# Engineering a nanobody against a Saccharibacillus solute-binding protein

The target was an extracellular solute-binding protein from Saccharibacillus, or possibly one domain of it. Its binding site consisted of helices and neighbouring loops.

Target sequence: MKRKKMGIWMLLIASILMLAGCGKEDGVLIFMSDKASSSREGIDVIQEKLNADVPDLKAEFNYSPMFDLQKVLVEYAAGGNSIVILPEDSIKIYGKDGAHVVLDDYFDQADYPDGVFESGVLKDGDRDATLEKHLFGIPVKDMKMFQDAGYTPDGMLACVLINAPDKDAAIKVLQKLAEG

Starting nanobody: QVQLVESGGGLVQAGGSLRLSCAASGSDFIFVFMGWYRQAPGKQRELVAAITSDGSTAYADSVKGRFTISRGNAKNTVYLQMNSLSVEDTAVYYCAASTDPERVVRIIRNTPDYWGQGTQVTVSS

Predicted complex (target, then binder):
Amino acid sequence: MKRKKMGIWMLLIASILMLAGCGKEDGVLIFMSDKASSSREGIDVIQEKLNADVPDLKAEFNYSPMFDLQKVLVEYAAGGNSIVILPEDSIKIYGKDGAHVVLDDYFDQADYPDGVFESGVLKDGDRDATLEKHLFGIPVKDMKMFQDAGYTPDGMLACVLINAPDKDAAIKVLQKLAEG
Amino acid sequence: QVQLVESGGGLVQAGGSLRLSCAASGSDFIFVFMGWYRQAPGKQRELVAAITSDGSTAYADSVKGRFTISRGNAKNTVYLQMNSLSVEDTAVYYCAASTDPERVVRIIRNTPDYWGQGTQVTVSS
Repeated sequence: MKRKKMGIWMLLIASILMLAGCGKEDGVLIFMSDKASSSREGIDVIQEKLNADVPDLKAEFNYSPMFDLQKVLVEYAAGGNSIVILPEDSIKIYGKDGAHVVLDDYFDQADYPDGVFESGVLKDGDRDATLEKHLFGIPVKDMKMFQDAGYTPDGMLACVLINAPDKDAAIKVLQKLAEG
Repeated sequence: QVQLVESGGGLVQAGGSLRLSCAASGSDFIFVFMGWYRQAPGKQRELVAAITSDGSTAYADSVKGRFTISRGNAKNTVYLQMNSLSVEDTAVYYCAASTDPERVVRIIRNTPDYWGQGTQVTVSS
């Protein structure tokens, strides 16, 4: 019965297309806030380049114009952000609890010495982090895309959150930001 | 010793509104983090809205623009205003609190220090 076989094939193709077309994929959200009052036009330039160079990653800046440590806390908790770009002191406060991904396997520490520090690592379902020295963040001053945009605020680190929806995608965006 | 008590749940028609309240007792300090979590049948508990002692807020994407968290005048009191409710908002809503802002991973892992008993919200079509 060729009509039934054809109908089964069309249902299978439609199912595959629906799965491929069910594309409300989470993007790589970047929460950024700095303490300095400075021009934010550089973020628009970086966003345009991310859209052009890695459109499949759907990277998006969420810039908060007013730094507040408690706002940072709720943004870590809300669970939608993949990358945080924040003042170093706030990174170190939340890092002690193990909130950031170790970056040693993805970047050369020698290229980012100011991103190497003692911070928390959670192992195998442990309740509490153990302090270890690793590359935990990439200094904004060392990032090619920020340099090219003329926007390198001092004392800022970019980190990947342990609750990033897609850590591999987040690391790819961070590599793109750092390497240009 | 610390108790969080929720109120304001109930049955509401789709498109309607509810206001949840949570008050903490048995503490001498102000919680840095308070929030609302929800758990629908067969689903994991999820953070819906959070507020800090200084008034900073954040929301899950599914409720942005519809829900508003706020602090009350009384110490450690929070509200959740829920507007434009849909059947997908049907869940048990839990008030939660944490004392140590440096333990952010516990909040991330949906394990804050204190929980309320929960209040049922049911949205009918």

Residues are numbered sequentially along each chain, not by an antibody scheme. All structures and binding effects were computed, not measured.

Initially, the nanobody's CDR2 loop lay against target Gln70, Lys71 and Val74, while CDR3 reached from target Tyr76 and Tyr94 to Asp97 and the loops beyond. Each variant was built on, and compared with, the best design so far, called the template.

## 1. Positions 58 and 102

Mutating alanine 58 to glycine and glutamate 102 to tyrosine was predicted to be advantageous. In CDR2, Gly58 gave up most of alanine's contact with target Val74. In CDR3, Glu102 had rested against target Ile93, whereas Tyr102 also reached Leu69 and Tyr94. An aromatic ring plausibly suited this largely nonpolar patch better than a carboxylate, although neither mutation was tested alone. Both entered the template.

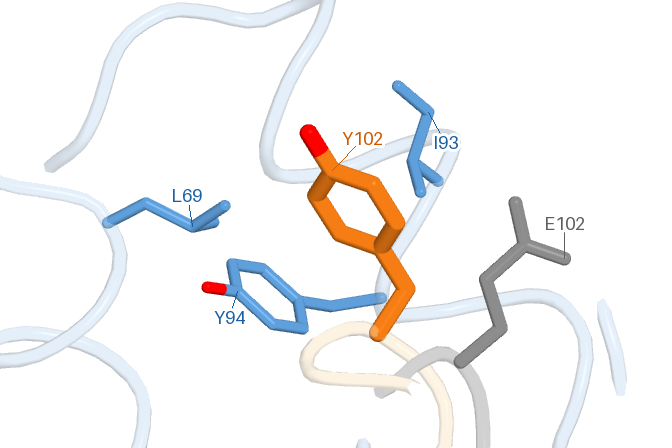
Glutamate 102 (gray) to tyrosine (orange), with target Leu69, Ile93 and Tyr94 (blue). Throughout, dashed lines are the polar contacts of just the one model drawn; a bond that most other predictions lack is treated as absent in the text.

## 2. Positions 102 and 109

Tyrosine 102 to alanine with arginine 109 to phenylalanine ranked far lower. Phe109 kept arginine's contact with target Leu122 and added Ile162, but Ala102 only grazed target Tyr94 and Asp97. The new packing apparently could not replace that of the tyrosine ring.

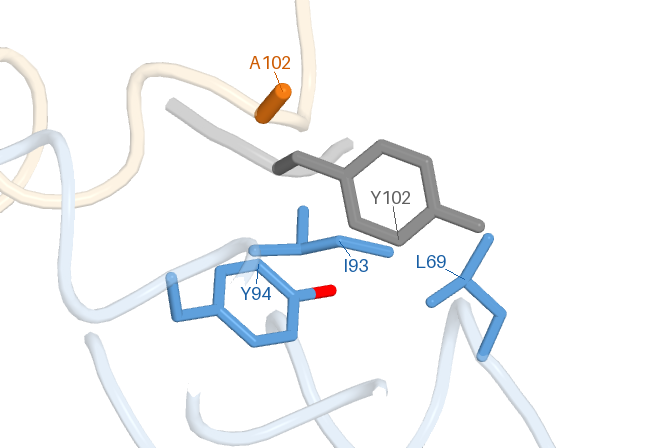
Tyrosine 102 to alanine, with target Leu69, Ile93 and Tyr94.

## 3. Positions 52, 54 and 108

Combining threonine 52 to glutamine, aspartate 54 to tyrosine and isoleucine 108 to threonine was predicted to be severely damaging. Thr52 and Asp54 had hydrogen-bonded to target Gln70, and Ile108 had lain against target Ala77 and Asn163. The variant could not be placed reliably, so its contacts were unknown.

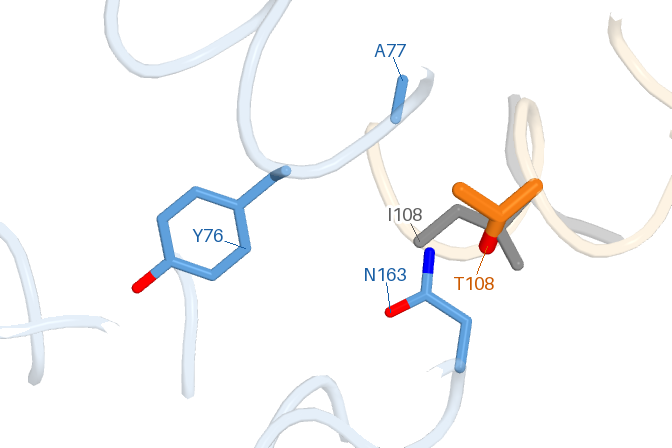
Isoleucine 108 to threonine, with target Tyr76, Ala77 and Asn163.

## 4. Positions 58, 102 and 109

A variant carrying glycine 58 to asparagine, tyrosine 102 to glutamate and arginine 109 to phenylalanine greatly underperformed in silico. No dependable complex emerged. Losing the ring beside target Leu69, Ile93 and Tyr94 may have contributed, although the starting design had formed an interface with Glu102.

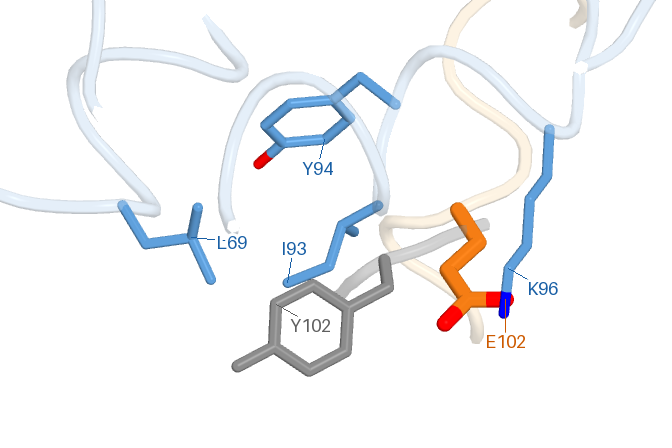
Tyrosine 102 to glutamate, with target Leu69, Ile93, Tyr94 and Lys96.

## 5. Position 58

Glycine 58 to arginine was predicted to diminish binding. Where glycine had only brushed target Val74 and Ala78, arginine packed against both, formed a salt bridge with Glu75 and hydrogen-bonded to the Gly79 backbone. These gains did not explain the result. Confining a long, charged side chain may have cost more than it returned.

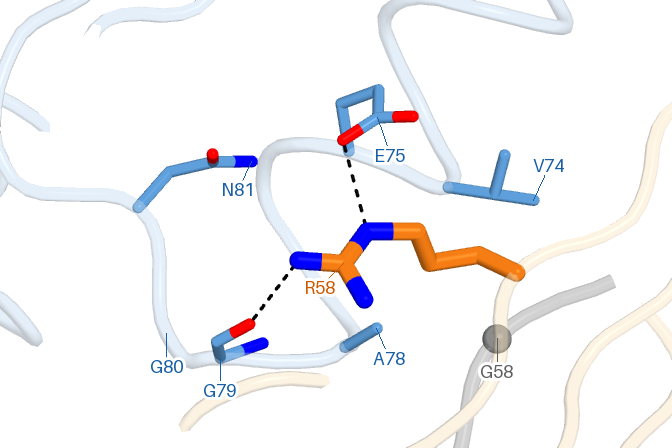
Glycine 58 to arginine, with target Val74, Glu75, Ala78 and Gly79.

## 6. Position 107

Changing isoleucine 107 to phenylalanine ranked worse. Isoleucine had sat against target Ala77, which the ring scarcely reached. Nanobody Phe33 gained contact with target Leu73, but nanobody Tyr102 lost its packing against target Tyr94, suggesting that the bulkier residue disturbed the fit of CDR3.

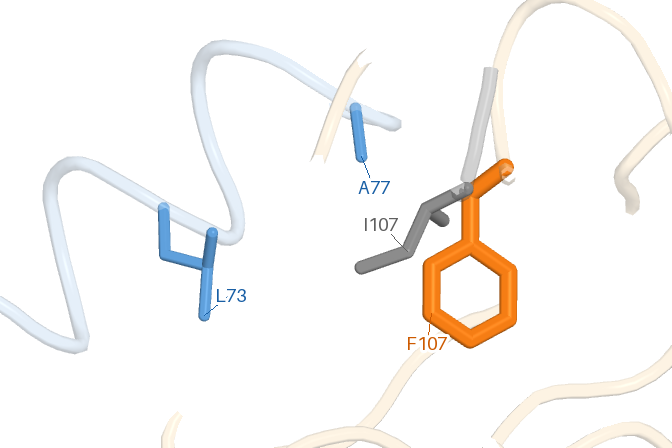
Isoleucine 107 to phenylalanine, with target Leu73 and Ala77.

## 7. Positions 58, 102 and 111

Together, glycine 58 to asparagine, tyrosine 102 to glutamate and threonine 111 to glycine ranked far worse. Thr111 had made no lasting target contact, and the variant's placement was uncertain. The similar fate of variant 4 cast suspicion on the shared pair, Asn58 and Glu102.

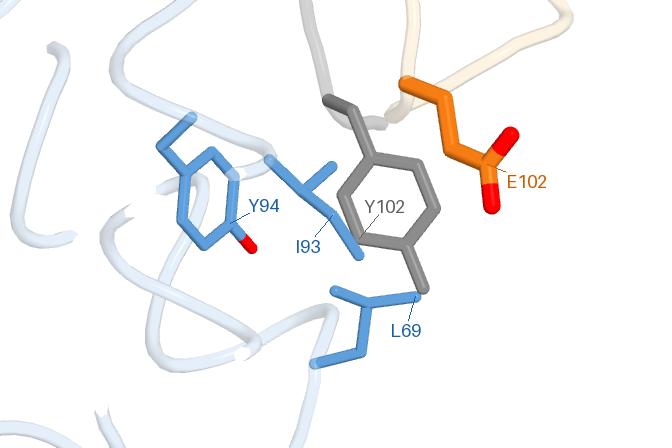
Tyrosine 102 to glutamate, overlaid on the template's pose, with target Leu69, Ile93 and Tyr94.

## 8. Positions 102, 103 and 105

Mutating tyrosine 102 to valine, arginine 103 to histidine and valine 105 to histidine was predicted to diminish binding sharply. Arg103 had only skimmed target Asp97, but Val105 had made a backbone hydrogen bond to it and nestled against Gly98, Ala99 and Ile162. Histidine may have fitted poorly there, compounding the loss of the Tyr102 ring, but no reliable structure was available to check.

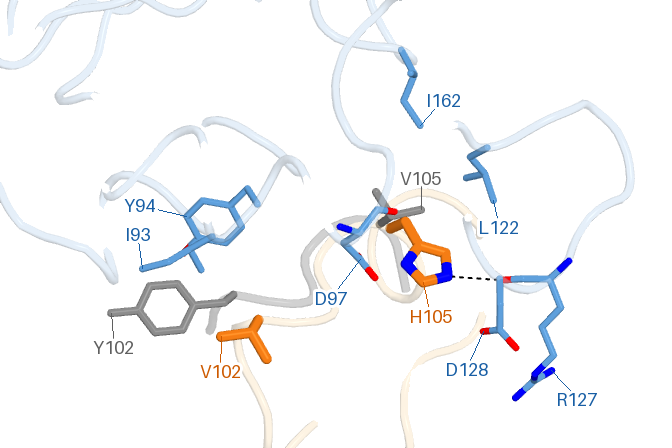
Valine 105 to histidine and tyrosine 102 to valine, with target Ile93, Tyr94, Asp97 and Ile162.

## 9. Position 110

Asparagine 110 to glycine outperformed the template in silico and was carried forward. Neither residue touched the target consistently, so contacts offered no explanation. Glycine permits unusual backbone angles and may have eased strain in CDR3.

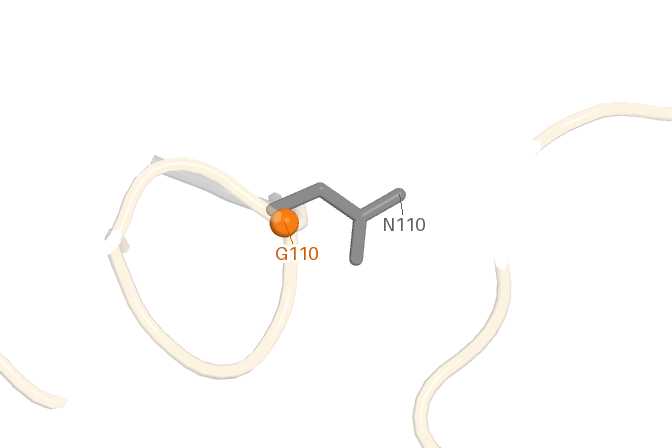
Asparagine 110 to glycine, with no target residue near enough to draw.

## 10. Positions 101, 105 and 108

Proline 101 to methionine, valine 105 to leucine and isoleucine 108 to leucine together ranked much lower. The original residues had touched target Leu69, Ile162 and Ala77, respectively, among others, and the variant found no convincing orientation. Because all three stayed nonpolar, side-chain shape or loop stiffness probably mattered.

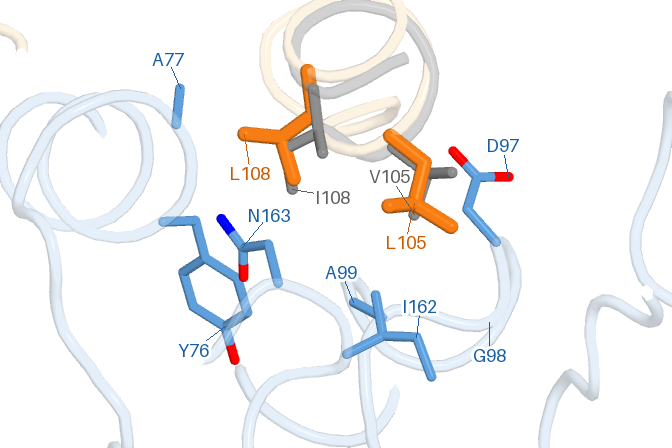
Valine 105 to leucine and isoleucine 108 to leucine, with target Ala77, Asp97, Ala99, Ile162 and Asn163.

## 11. Positions 52 and 56

Pairing threonine 52 to arginine with serine 56 to tyrosine was predicted to be highly damaging. Thr52 had hydrogen-bonded to target Gln70 and touched Val74, while Ser56 had rested on target Lys71. Larger residues might have crowded this helix, but the modelled complex was too uncertain to tell.

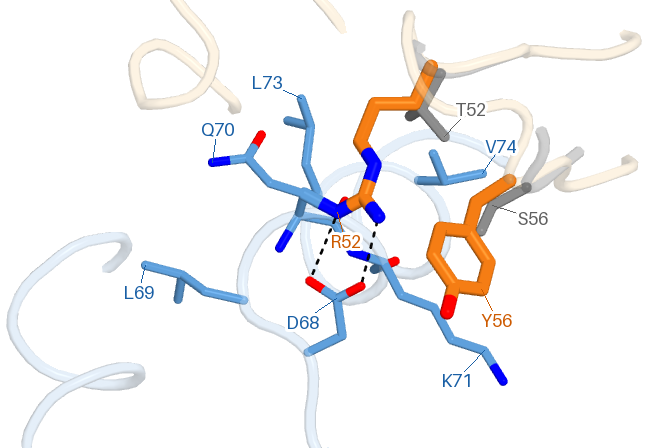
Threonine 52 to arginine and serine 56 to tyrosine, with target Asp68, Gln70, Lys71 and Val74.

## 12. Positions 57, 59, 104 and 105

With threonine 57 to valine, tyrosine 59 to isoleucine, valine 104 to phenylalanine and valine 105 to asparagine, the nanobody ranked far worse. Position 57 remained peripheral, while position 59 lost its backbone hydrogen bond to target Ala78. Phe104 exchanged target Leu73 and Tyr94 for Ala99 and Ile162, former partners of nanobody Val105, and Asn105 met target Leu122 and Arg127. New hydrogen bonds to target Asp97 apparently did not compensate for the rearranged packing.

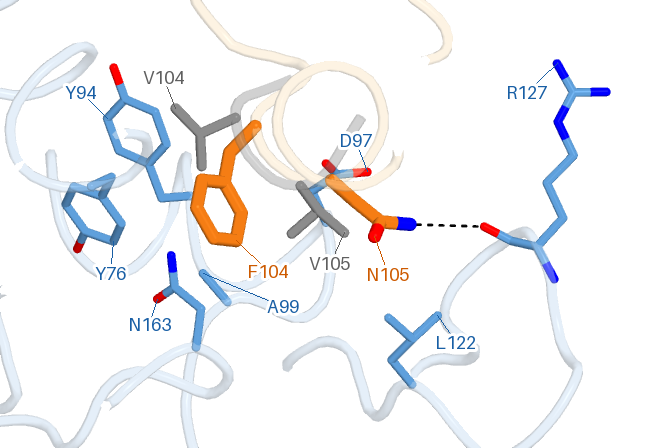
Valine 104 to phenylalanine and valine 105 to asparagine, with target Tyr76, Asp97, Ala99, Leu122 and Arg127.

## 13. Positions 102 and 109

Tyrosine 102 to valine plus arginine 109 to glutamine underperformed in silico. Val102 kept target Ile93 but lost Leu69 and Tyr94, and Gln109 retained little of arginine's contact with target Leu122. Both replacements may have been too short.

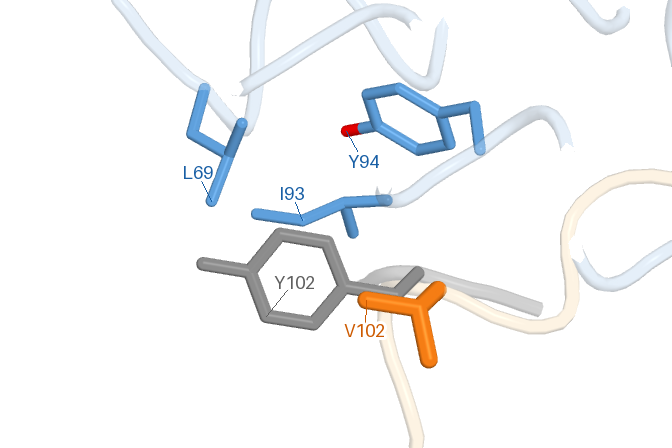
Tyrosine 102 to valine, with target Leu69, Ile93 and Tyr94.

## 14. Positions 54, 56 and 101

Aspartate 54 to serine, serine 56 to tyrosine and proline 101 to glutamate were jointly predicted to boost binding, and all joined the template. Ser54 removed a negative charge beside target Asp68 while still hydrogen-bonding to Gln70. Whereas Ser56 had met only target Lys71, Tyr56 also covered Gln70 and Val74 and hydrogen-bonded to Asp68. These gains plausibly outweighed the looser contact of position 101 with target Leu69. Since Tyr56 fitted here, Arg52 became the likelier problem in variant 11.

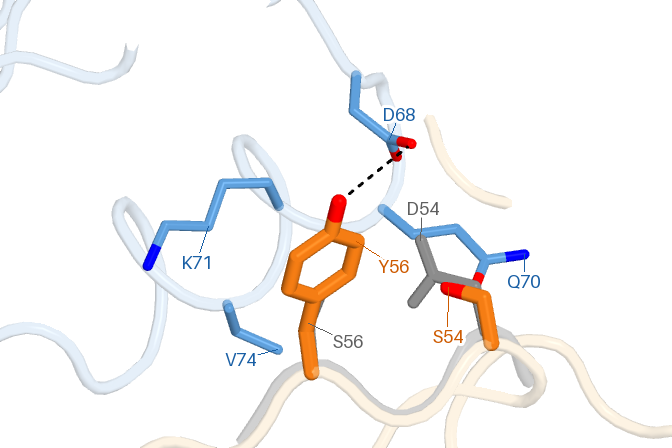
Serine 56 to tyrosine and aspartate 54 to serine, with target Asp68, Gln70, Lys71 and Val74.

## 15. Positions 54, 56, 99 and 101

The combination of serine 54 to lysine, tyrosine 56 to phenylalanine, threonine 99 to serine and glutamate 101 back to proline ranked higher and was retained. Lys54 formed a salt bridge with target Asp68, while Phe56 kept tyrosine's packing without its hydrogen bond. Positions 99 and 101 made little or no contact. Elsewhere in the nanobody, Arg103 paired with target Asp128, and the Val104 and Val105 backbones hydrogen-bonded to target Asp97, although Ile107 lost packing. Charge complementarity probably helped, but no mutation was isolated.

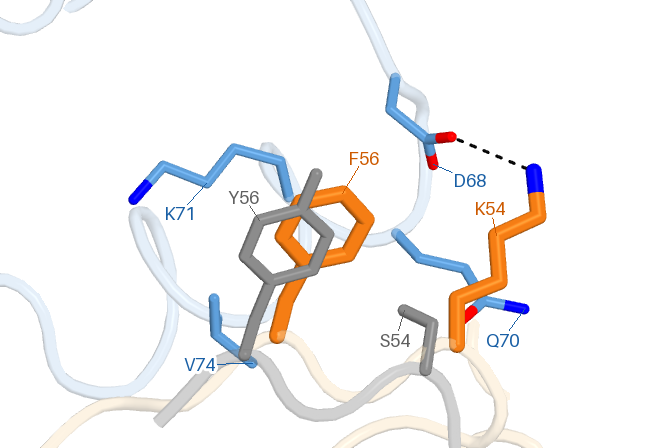
Tyrosine 56 to phenylalanine and serine 54 to lysine, with target Asp68, Gln70, Lys71 and Val74.

## The resulting design

Variant 15 was the best overall, ranking far above the start with a confidently predicted interface. Its new residues were Lys54, Phe56, Gly58, Ser99, Tyr102 and Gly110.

Final nanobody: QVQLVESGGGLVQAGGSLRLSCAASGSDFIFVFMGWYRQAPGKQRELVAAITSKGFTGYADSVKGRFTISRGNAKNTVYLQMNSLSVEDTAVYYCAASSDPYRVVRIIRGTPDYWGQGTQVTVSS

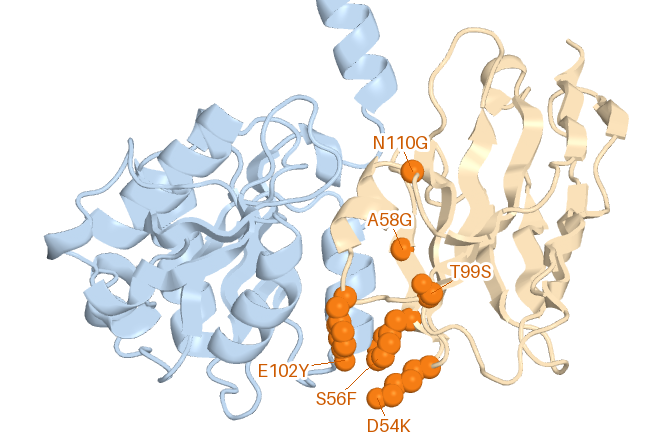
The final complex, with the target pale blue, the nanobody pale orange and side chains differing from the start as orange spheres.

## What the predictions favored

In CDR2, the predictions favored a compact hydrogen-bonding Thr52 at target Gln70, a neutral or positive residue at 54 beside target Asp68, and an aromatic ring at 56 across target Lys71 and Val74. In CDR3, they favored Tyr102 on target Leu69, Ile93 and Tyr94, valines at 104 and 105 with their backbones bonded to target Asp97, and Ile108 against target Ala77 and Asn163. Glycine was preferred at nanobody position 110, away from the interface.

The clearest changes to avoid were arginine at 58 and phenylalanine at 107, each unfavorable alone. Combined mutations also argued, less directly, against enlarging Thr52, removing the ring at 102 or replacing Val105.